# Nanobody substitutions at the surface of EPS8L2

The target is human epidermal growth factor receptor kinase substrate 8-like protein 2 (EPS8L2).

Target sequence: MHETSQYHVQHLATFIMDKSEAITSVDDAIRKLVQLSSKEKIWTQEMLLQVNDQSLRLLDIESQEELEDFPLPTVQRSQTVLNQLRYPSVLLLVCQDSEQSKPDVHFFHCDEVEAELVHEDIESALADCRLGKKMRPQTLKGHQEKIRQRQSILPPP

Starting nanobody, numbered sequentially along the chain: EVQLVESGGGLVQPGGSLRLSCAASGFTFKAYAMSWVRQAPGKGLEWVATIDQSGGSTDYVDSVQGRFTISRDNAKKSLYLQMNSLRAEDTAVYYCAREPFRYYDFKLYFDKRGQGTLVTVSS

Structure prediction before any mutation:
């Protein structure tokens, strides 16, 4: 039986991994995060990160409204990040669904439960998903329907 | 049902001002960062401005910095764009949009729900 875990996190930043933005690796994304932090341009948001056997869910901490759902097959990478200025415990997730031409990298500060423990839980869920080699069709279908309403906006010239 | 209804567009002379509004319903408005995007005739969507959940942090495309002000009223579930010193190149349909969290590279996926409001800046 897979237990559902829930963690208080602060979303720090999300970047699209795109050569036009000079972000072609997680190291590039970490460098961008450090740059934004040093310029005090980080907007934090309190969230709940829920780990279950199907997906990683982000919930608004006050309303419990689901802000985003990352089906486990779309999670390419989970990684901890060493001390970054004022954020000693950071989790990084690389996600890409079928509608995205480029992956996203998401950064979360984990100040209640250390990022290493959150990462280990995510890796356990990913490993279980790979052994089962499936994802529930309802979860994937719902994510695809949400994405069909989104549009990609290029930066101004 | 999620709904975003834009209003406040119209015809205005260069140098003039308009205030756009967006009424939100069907979701927890205060949980979402909100953006204004625009589409000039025959062109793609362009990001204009973003405001965080509390209204404490804002960001703008360079071409409108200092002329436009994004704001929100979470009690009224409303988003606003004050547009001053309008120029012909600001002519576009303006849309409000919600997003779960902020992207910093402006190549966004966002959940667009509104029909837009037309702003025409012409002599």
């Amino acid at each position: 039986m897979h237990e559902t875990s829930q963690y208080h996190v602060q979303h720090l930043a999300t970047f699209i991994m795109d050569k036009s933005e000079a972000i072609t690796s997680v190291d590039d994304a970490i460098r961008k995060l450090v740059q934004l932090s040093s310029k005090e341009k980080i907007w934090t948001q309190e969230m709940l990160l829920q780990v279950n056997d199907q997906s990683l869910r982000l919930l608004d901490i006050e309303s419990q409204e689901e802000l985003e759902d990352f089906p486990l097959p779309t999670v390419q990478r989970s990684q901890t990040v060493l001390n970054q200025l004022r954020y000693p415990s950071v989790l990084l997730l690389v996600c890409q669904d079928s509608e995205q031409s480029k992956p996203d990298v998401h950064f979360f500060h984990c100040d209640e439960v250390e990022a290493e423990l959150v990462h280990e839980d995510i890796e356990s869920a990913l490993a279980d998903c790979r052994l089962g080699k499936k994802m529930r069709p309802q979860t994937l279908k719902g994510h695809q329907e949400k994405i069909r309403q989104r549009q990609s906006i290029l930066p101004p010239p | 049902e999620v709904q975003l209804v834009e209003s406040g567009g119209g015809l205005v002379q260069p140098g003039g001002s308009l205030r756009l509004s967006c009424a939100a319903s069907g979701f927890t408005f205060k949980a979402y960062a909100m953006s204004w995007v625009r589409q000039a005739p025959g062109k793609g969507l362009e990001w204009v401005a973003t405001i965080d959940q509390s209204g404490g942090s804002t960001d703008y495309v360079d071409s409108v910095q200092g002329r436009f002000t994004i704001s929100r009223d979470n009690a009224k579930k409303s988003l606003y764009l004050q547009m001053n010193s309008l120029r012909a190149e600001d002519t576009a349909v303006y849309y409000c949009a919600r997003e779960p969290f902020r992207y910093y590279d402006f190549k966004l996926y966002f959940d667009k729900r509104g029909q837009g409001t037309l702003v025409t800046v012409s002599s």

All structures and outcomes here are computed predictions, with no laboratory measurement behind them.

## CDR2 and CDR3 near target Trp43 and Glu21

What does the binder substitution Asp52Arg do?

Result: Predicted binding is about the same, so the starting design remains the incumbent, the best design so far. Asp52, in CDR2, rests against target Trp43. Arginine keeps that contact and adds a hydrogen bond to the backbone of target Thr44. Reversing the charge changes little, which suggests that charge is not decisive here.

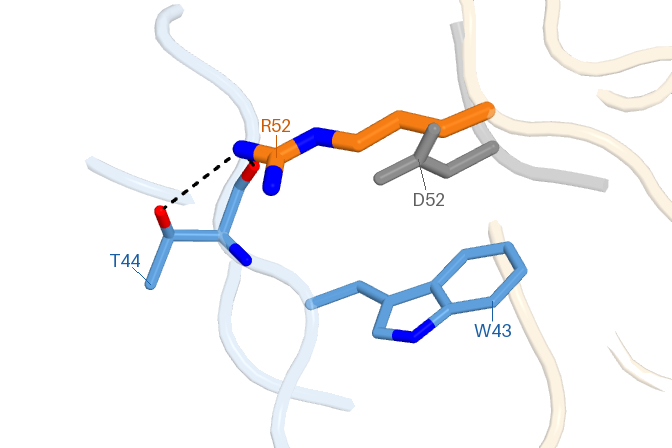
Asp52Arg beside target Trp43 and Thr44, with the old side chain in gray, the new one in orange and target residues in blue. Each close-up shows one of several predicted models, with close polar atoms joined by dashes; some don't hold up in repeat predictions, and the text doesn't count them.

How does Asp52Thr + Asp105Phe compare?

Result: This candidate is a far poorer predicted binder and is set aside. In the incumbent, Asp52 touches target Trp43, while Asp105 in CDR3 lies against target Phe15 and Glu21. The candidate cannot be placed reliably, so its contacts are unknown. A phenyl ring may crowd position 105, but either substitution could be responsible.

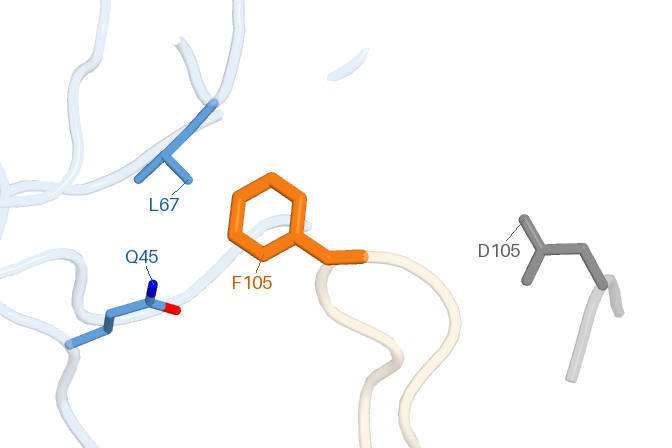
Asp105Phe with target Gln45 and Leu67, the old binder overlaid on the new pose.

What happens with Asp59Phe + Asp105Val?

Result: The pair is predicted to impair binding greatly, and the incumbent stays. Hydrophobic side chains replace two aspartates, one in CDR2 against target Trp43 and one against target Phe15 and Glu21. No dependable pose emerges, and the two effects cannot be separated.

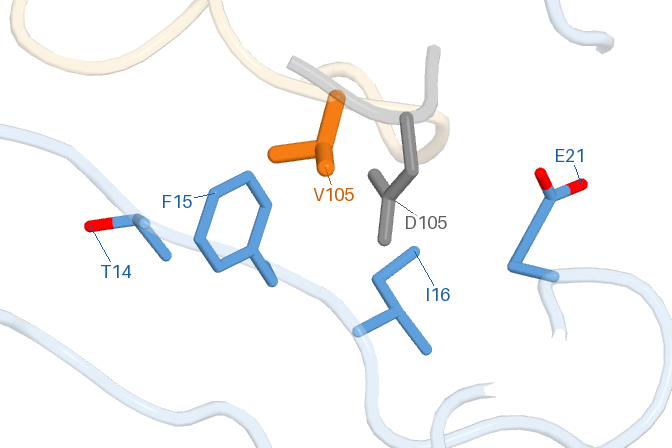
Asp105Val with target Thr14, Phe15, Ile16 and Glu21.

How does Asp52Ser + Phe106Ser fare?

Result: It is a better predicted binder, and both substitutions are carried forward. Ser52 still touches target Trp43, although binder Asp59 no longer does. In CDR3, Phe106 only grazes target Ile153, whereas Ser106 hydrogen-bonds to target Glu21 and binder Leu108 now meets Ile153. Trading an underused ring for a hydroxyl that can pair with a carboxylate plausibly helps, but neither serine is tested alone.

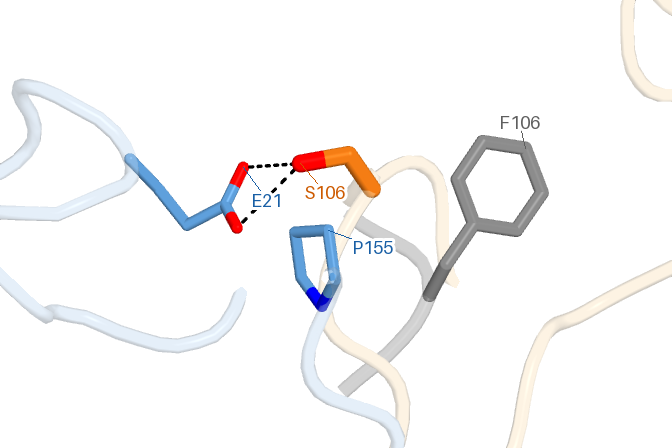
Phe106Ser with target Glu21 and Pro155.

What follows from Arg98His + Ser106Phe?

Result: The candidate is a much poorer predicted binder and is dropped. The incumbent's Arg98, in CDR3, has no consistent target contact, while its Ser106 bonds to target Glu21. Phenylalanine lacks the hydroxyl for that bond, and Arg98 may support the loop's shape. With no trustworthy pose, both explanations remain tentative.

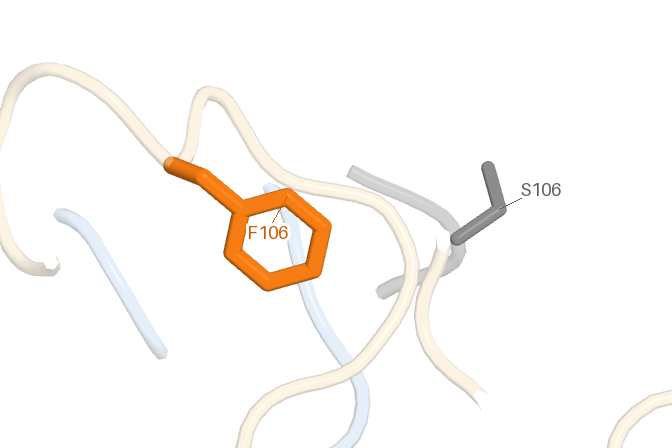
Ser106Phe, the old binder overlaid on the new pose, with no target residue near enough to draw.

And Tyr32His + Ser106Phe?

Result: These substitutions are predicted to impair binding severely, so neither is kept. Tyr32, in CDR1, hydrogen-bonds to target Glu65 and leans on target Leu67, and the shorter histidine may not reach as well. The Ser106 hydroxyl that pairs with target Glu21 is also removed. The candidate's placement is uncertain, as is each substitution's share of the loss.

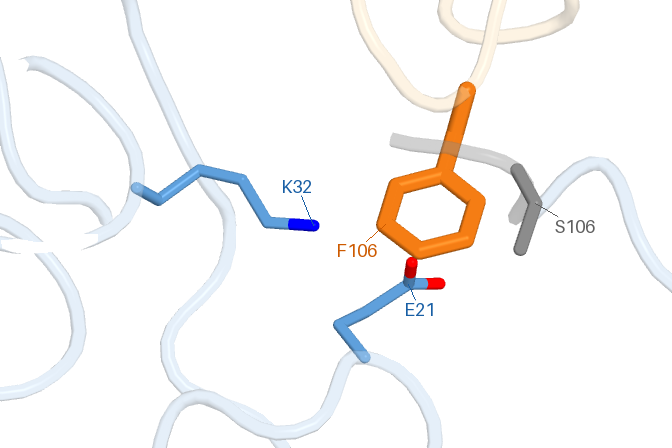
Ser106Phe with target Glu21 and Lys32.

What is the effect of Asp105Gly?

Result: It is predicted to improve binding and joins the incumbent. Asp105 at this stage hydrogen-bonds to the backbone of target Ile16 and forms a salt bridge with target Lys32, but it also sits near the negative charge of target Glu21. Gly105 merely brushes Glu21. Elsewhere, binder Pro100 gains a backbone hydrogen bond to target Gln45, and binder Asp111 meets target Arg150. Relief of charge repulsion, or extra backbone freedom, may outweigh the lost bonds.

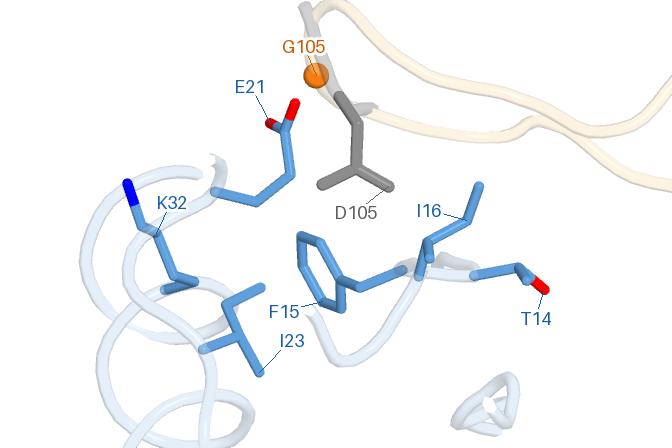
Asp105Gly with target Thr14, Phe15, Ile16, Glu21, Ile23 and Lys32.

## CDR1 and the target's acidic loop

How does Tyr32Asp affect the design?

Result: This is a far poorer predicted binder, and Tyr32 stays. The tyrosine hydrogen-bonds to target Glu65 and the backbone of target Glu66 while resting on target Leu67. Aspartate removes the ring and brings a negative charge toward an acidic surface, which may be why no reliable pose is found.

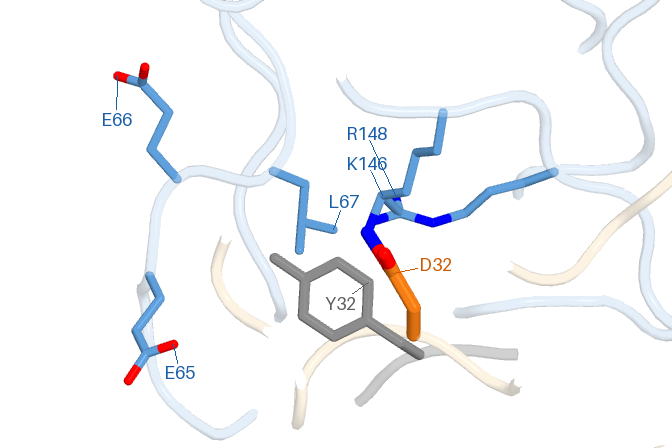
Tyr32Asp with target Glu65, Glu66, Leu67, Lys146 and Arg148.

What about Ala31Gln?

Result: Glutamine is predicted to impair binding and is not retained. Ala31, in CDR1, touches target Asp60 and makes a backbone hydrogen bond to target Gln45. Gln31 only skims target Gln45, Glu46 and Ile61. Binder Thr28 moves its hydrogen bonding from target Glu65 to Glu62, and binder Lys30 loses its salt bridge to Glu62. The new contacts, including binder Tyr32 against Gln45, apparently do not compensate.

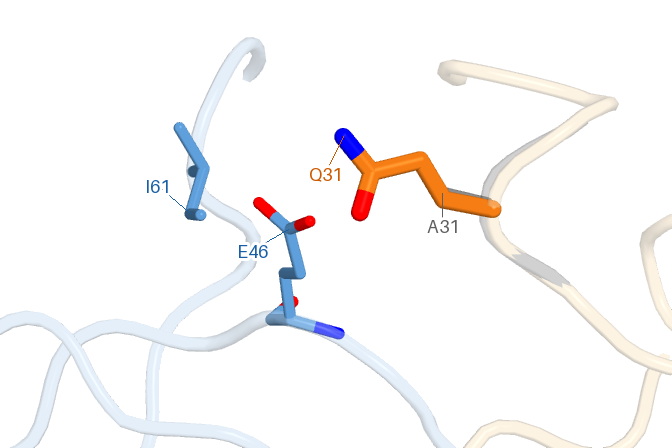
Ala31Gln with target Glu46 and Ile61, the old binder overlaid on the new pose.

How does Ala31His compare?

Result: Predicted binding is essentially unchanged, and the incumbent keeps Ala31. Histidine rests on target Glu62 in place of alanine's contacts with Gln45 and Asp60. The salt bridge from binder Lys30 to target Glu62 disappears, while one forms from binder Arg98 to target Glu65. Gains and losses may roughly cancel.

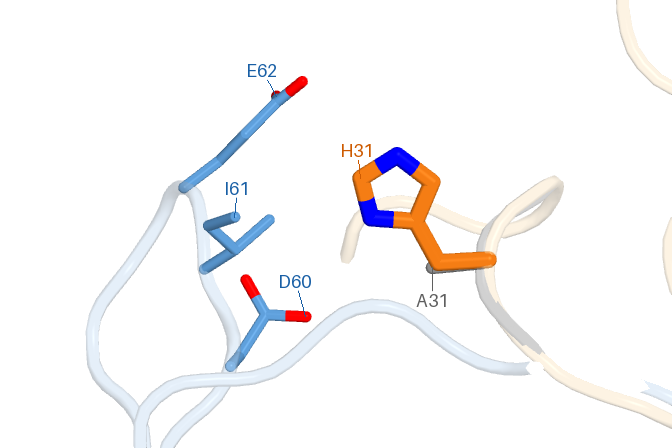
Ala31His with target Asp60, Ile61 and Glu62, the old binder overlaid on the new pose.

## CDR3 and CDR1 across the target's strands and loops

What does Tyr104Met do?

Result: It is predicted to impair binding sharply and is discarded. Tyr104, in CDR3, nestles against target Ala13, Phe15 and Leu36, pairs backbone to backbone with target Thr14, and hydrogen-bonds to the backbones of target Lys41 and Trp43. Methionine is hydrophobic but has neither ring nor hydroxyl, and the candidate has no convincing placement. The site seems to favor tyrosine's combination of shape and polarity.

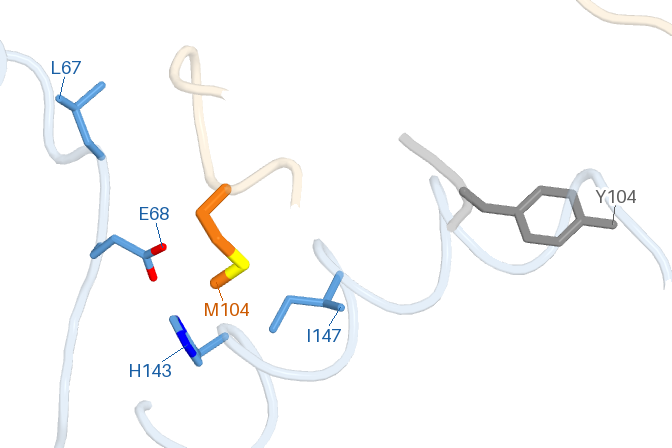
Tyr104Met with target Leu67, Glu68, His143 and Ile147, the old binder overlaid on the new pose.

What happens with Ala31Asn?

Result: The candidate is a better predicted binder and becomes the incumbent. Asn31 gives up alanine's backbone bond to target Gln45 and only lightly touches target Gln45, Asp60 and Ile61. The pose shifts, and binder Tyr32 gains a hydrogen bond to Asp60. Binder Thr28 switches from target Glu65 to Glu62 and binder Lys30 loses its salt bridge, but both changes also occur with glutamine. The shift and the Tyr32 bond may make the difference, since Asn31's own contacts do not explain it.

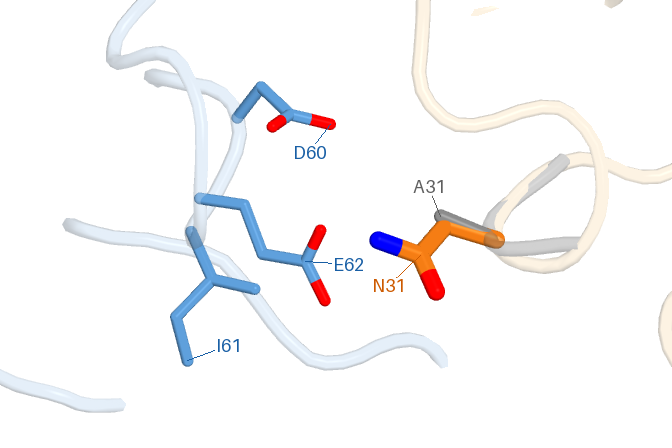
Ala31Asn with target Asp60, Ile61 and Glu62, the old binder overlaid on the new pose.

How does Phe101Asn fare?

Result: It is a much poorer predicted binder, so Phe101 is retained. This CDR3 ring lies across target His11, Thr14, Leu58, Glu68 and His106, all in strands. A small polar amide probably cannot cover that surface, although the candidate's pose is too uncertain to show its contacts.

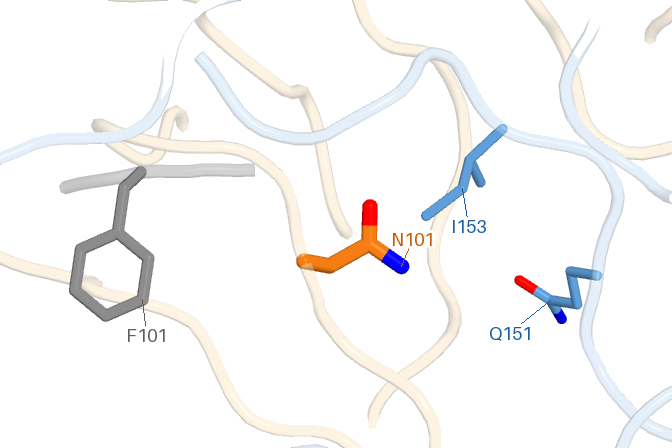
Phe101Asn with target Gln151 and Ile153, the old binder overlaid on the new pose.

What is the effect of Asp111Phe?

Result: The substitution is predicted to impair binding greatly, and the incumbent stands. Asp111, in CDR3, lies near the like charge of target Glu65, yet replacing it with a neutral ring leaves no credible pose. The contacts do not account for this. The aspartate may help shape the loop, or phenylalanine may be too bulky.

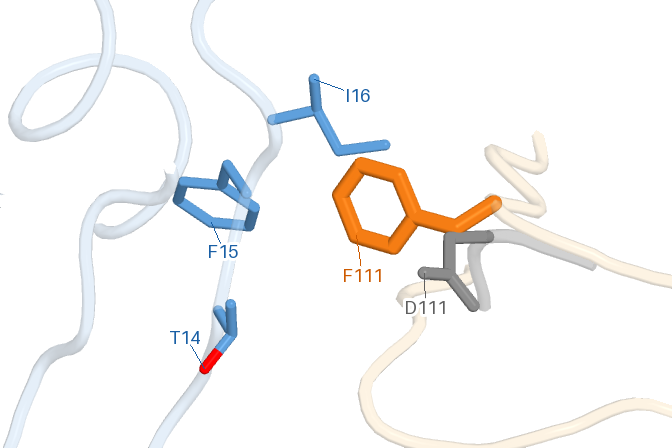
Asp111Phe with target Thr14, Phe15 and Ile16, the old binder overlaid on the new pose.

## The whole interface

The highest-ranked design carries Ala31Asn + Asp52Ser + Asp105Gly + Phe106Ser. It is a far better predicted binder than the start, and its interface is modelled with confidence.

Final sequence: EVQLVESGGGLVQPGGSLRLSCAASGFTFKNYAMSWVRQAPGKGLEWVATISQSGGSTDYVDSVQGRFTISRDNAKKSLYLQMNSLRAEDTAVYYCAREPFRYYGSKLYFDKRGQGTLVTVSS

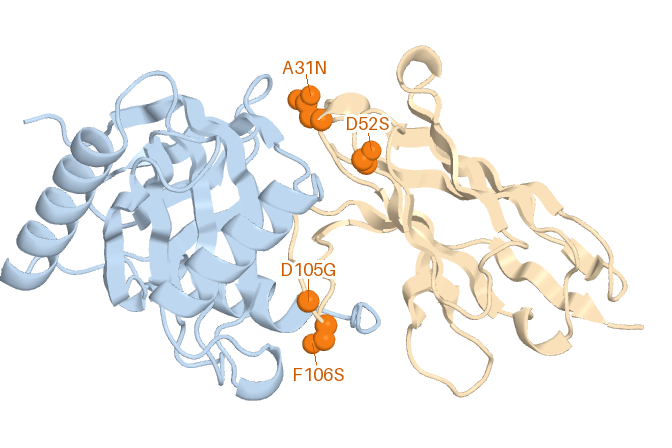
The final complex, with the target in pale blue, the binder in pale orange and side chains that differ from the start as orange spheres.

The predictions favor a binder built around aromatic side chains: Phe101 across the target's strands, Tyr104 between target Phe15 and Leu36, and Tyr32 beside target Asp60 and Leu67. Each is costly to replace with the nonaromatic residue tried. Binder Arg102 and Tyr104 also pair with the backbone of target Thr14, while CDR2 gathers around target Trp43 and accepts varied side chains at position 52.

Near target Glu21, the favored arrangement is glycine at binder position 105 and a hydrogen-bonding serine at 106, though that serine's benefit is seen only alongside Ser52. At binder position 31, asparagine ranks above alanine and histidine, with glutamine below them.

The predictions argue against aspartate at binder positions 32 and 105, both near target carboxylates, and more tentatively against hydrophobic side chains at 105 and 106, which are changed only in paired substitutions. Nearby like charges are not enough to justify a substitution, however: at binder position 111, aspartate is strongly favored over phenylalanine.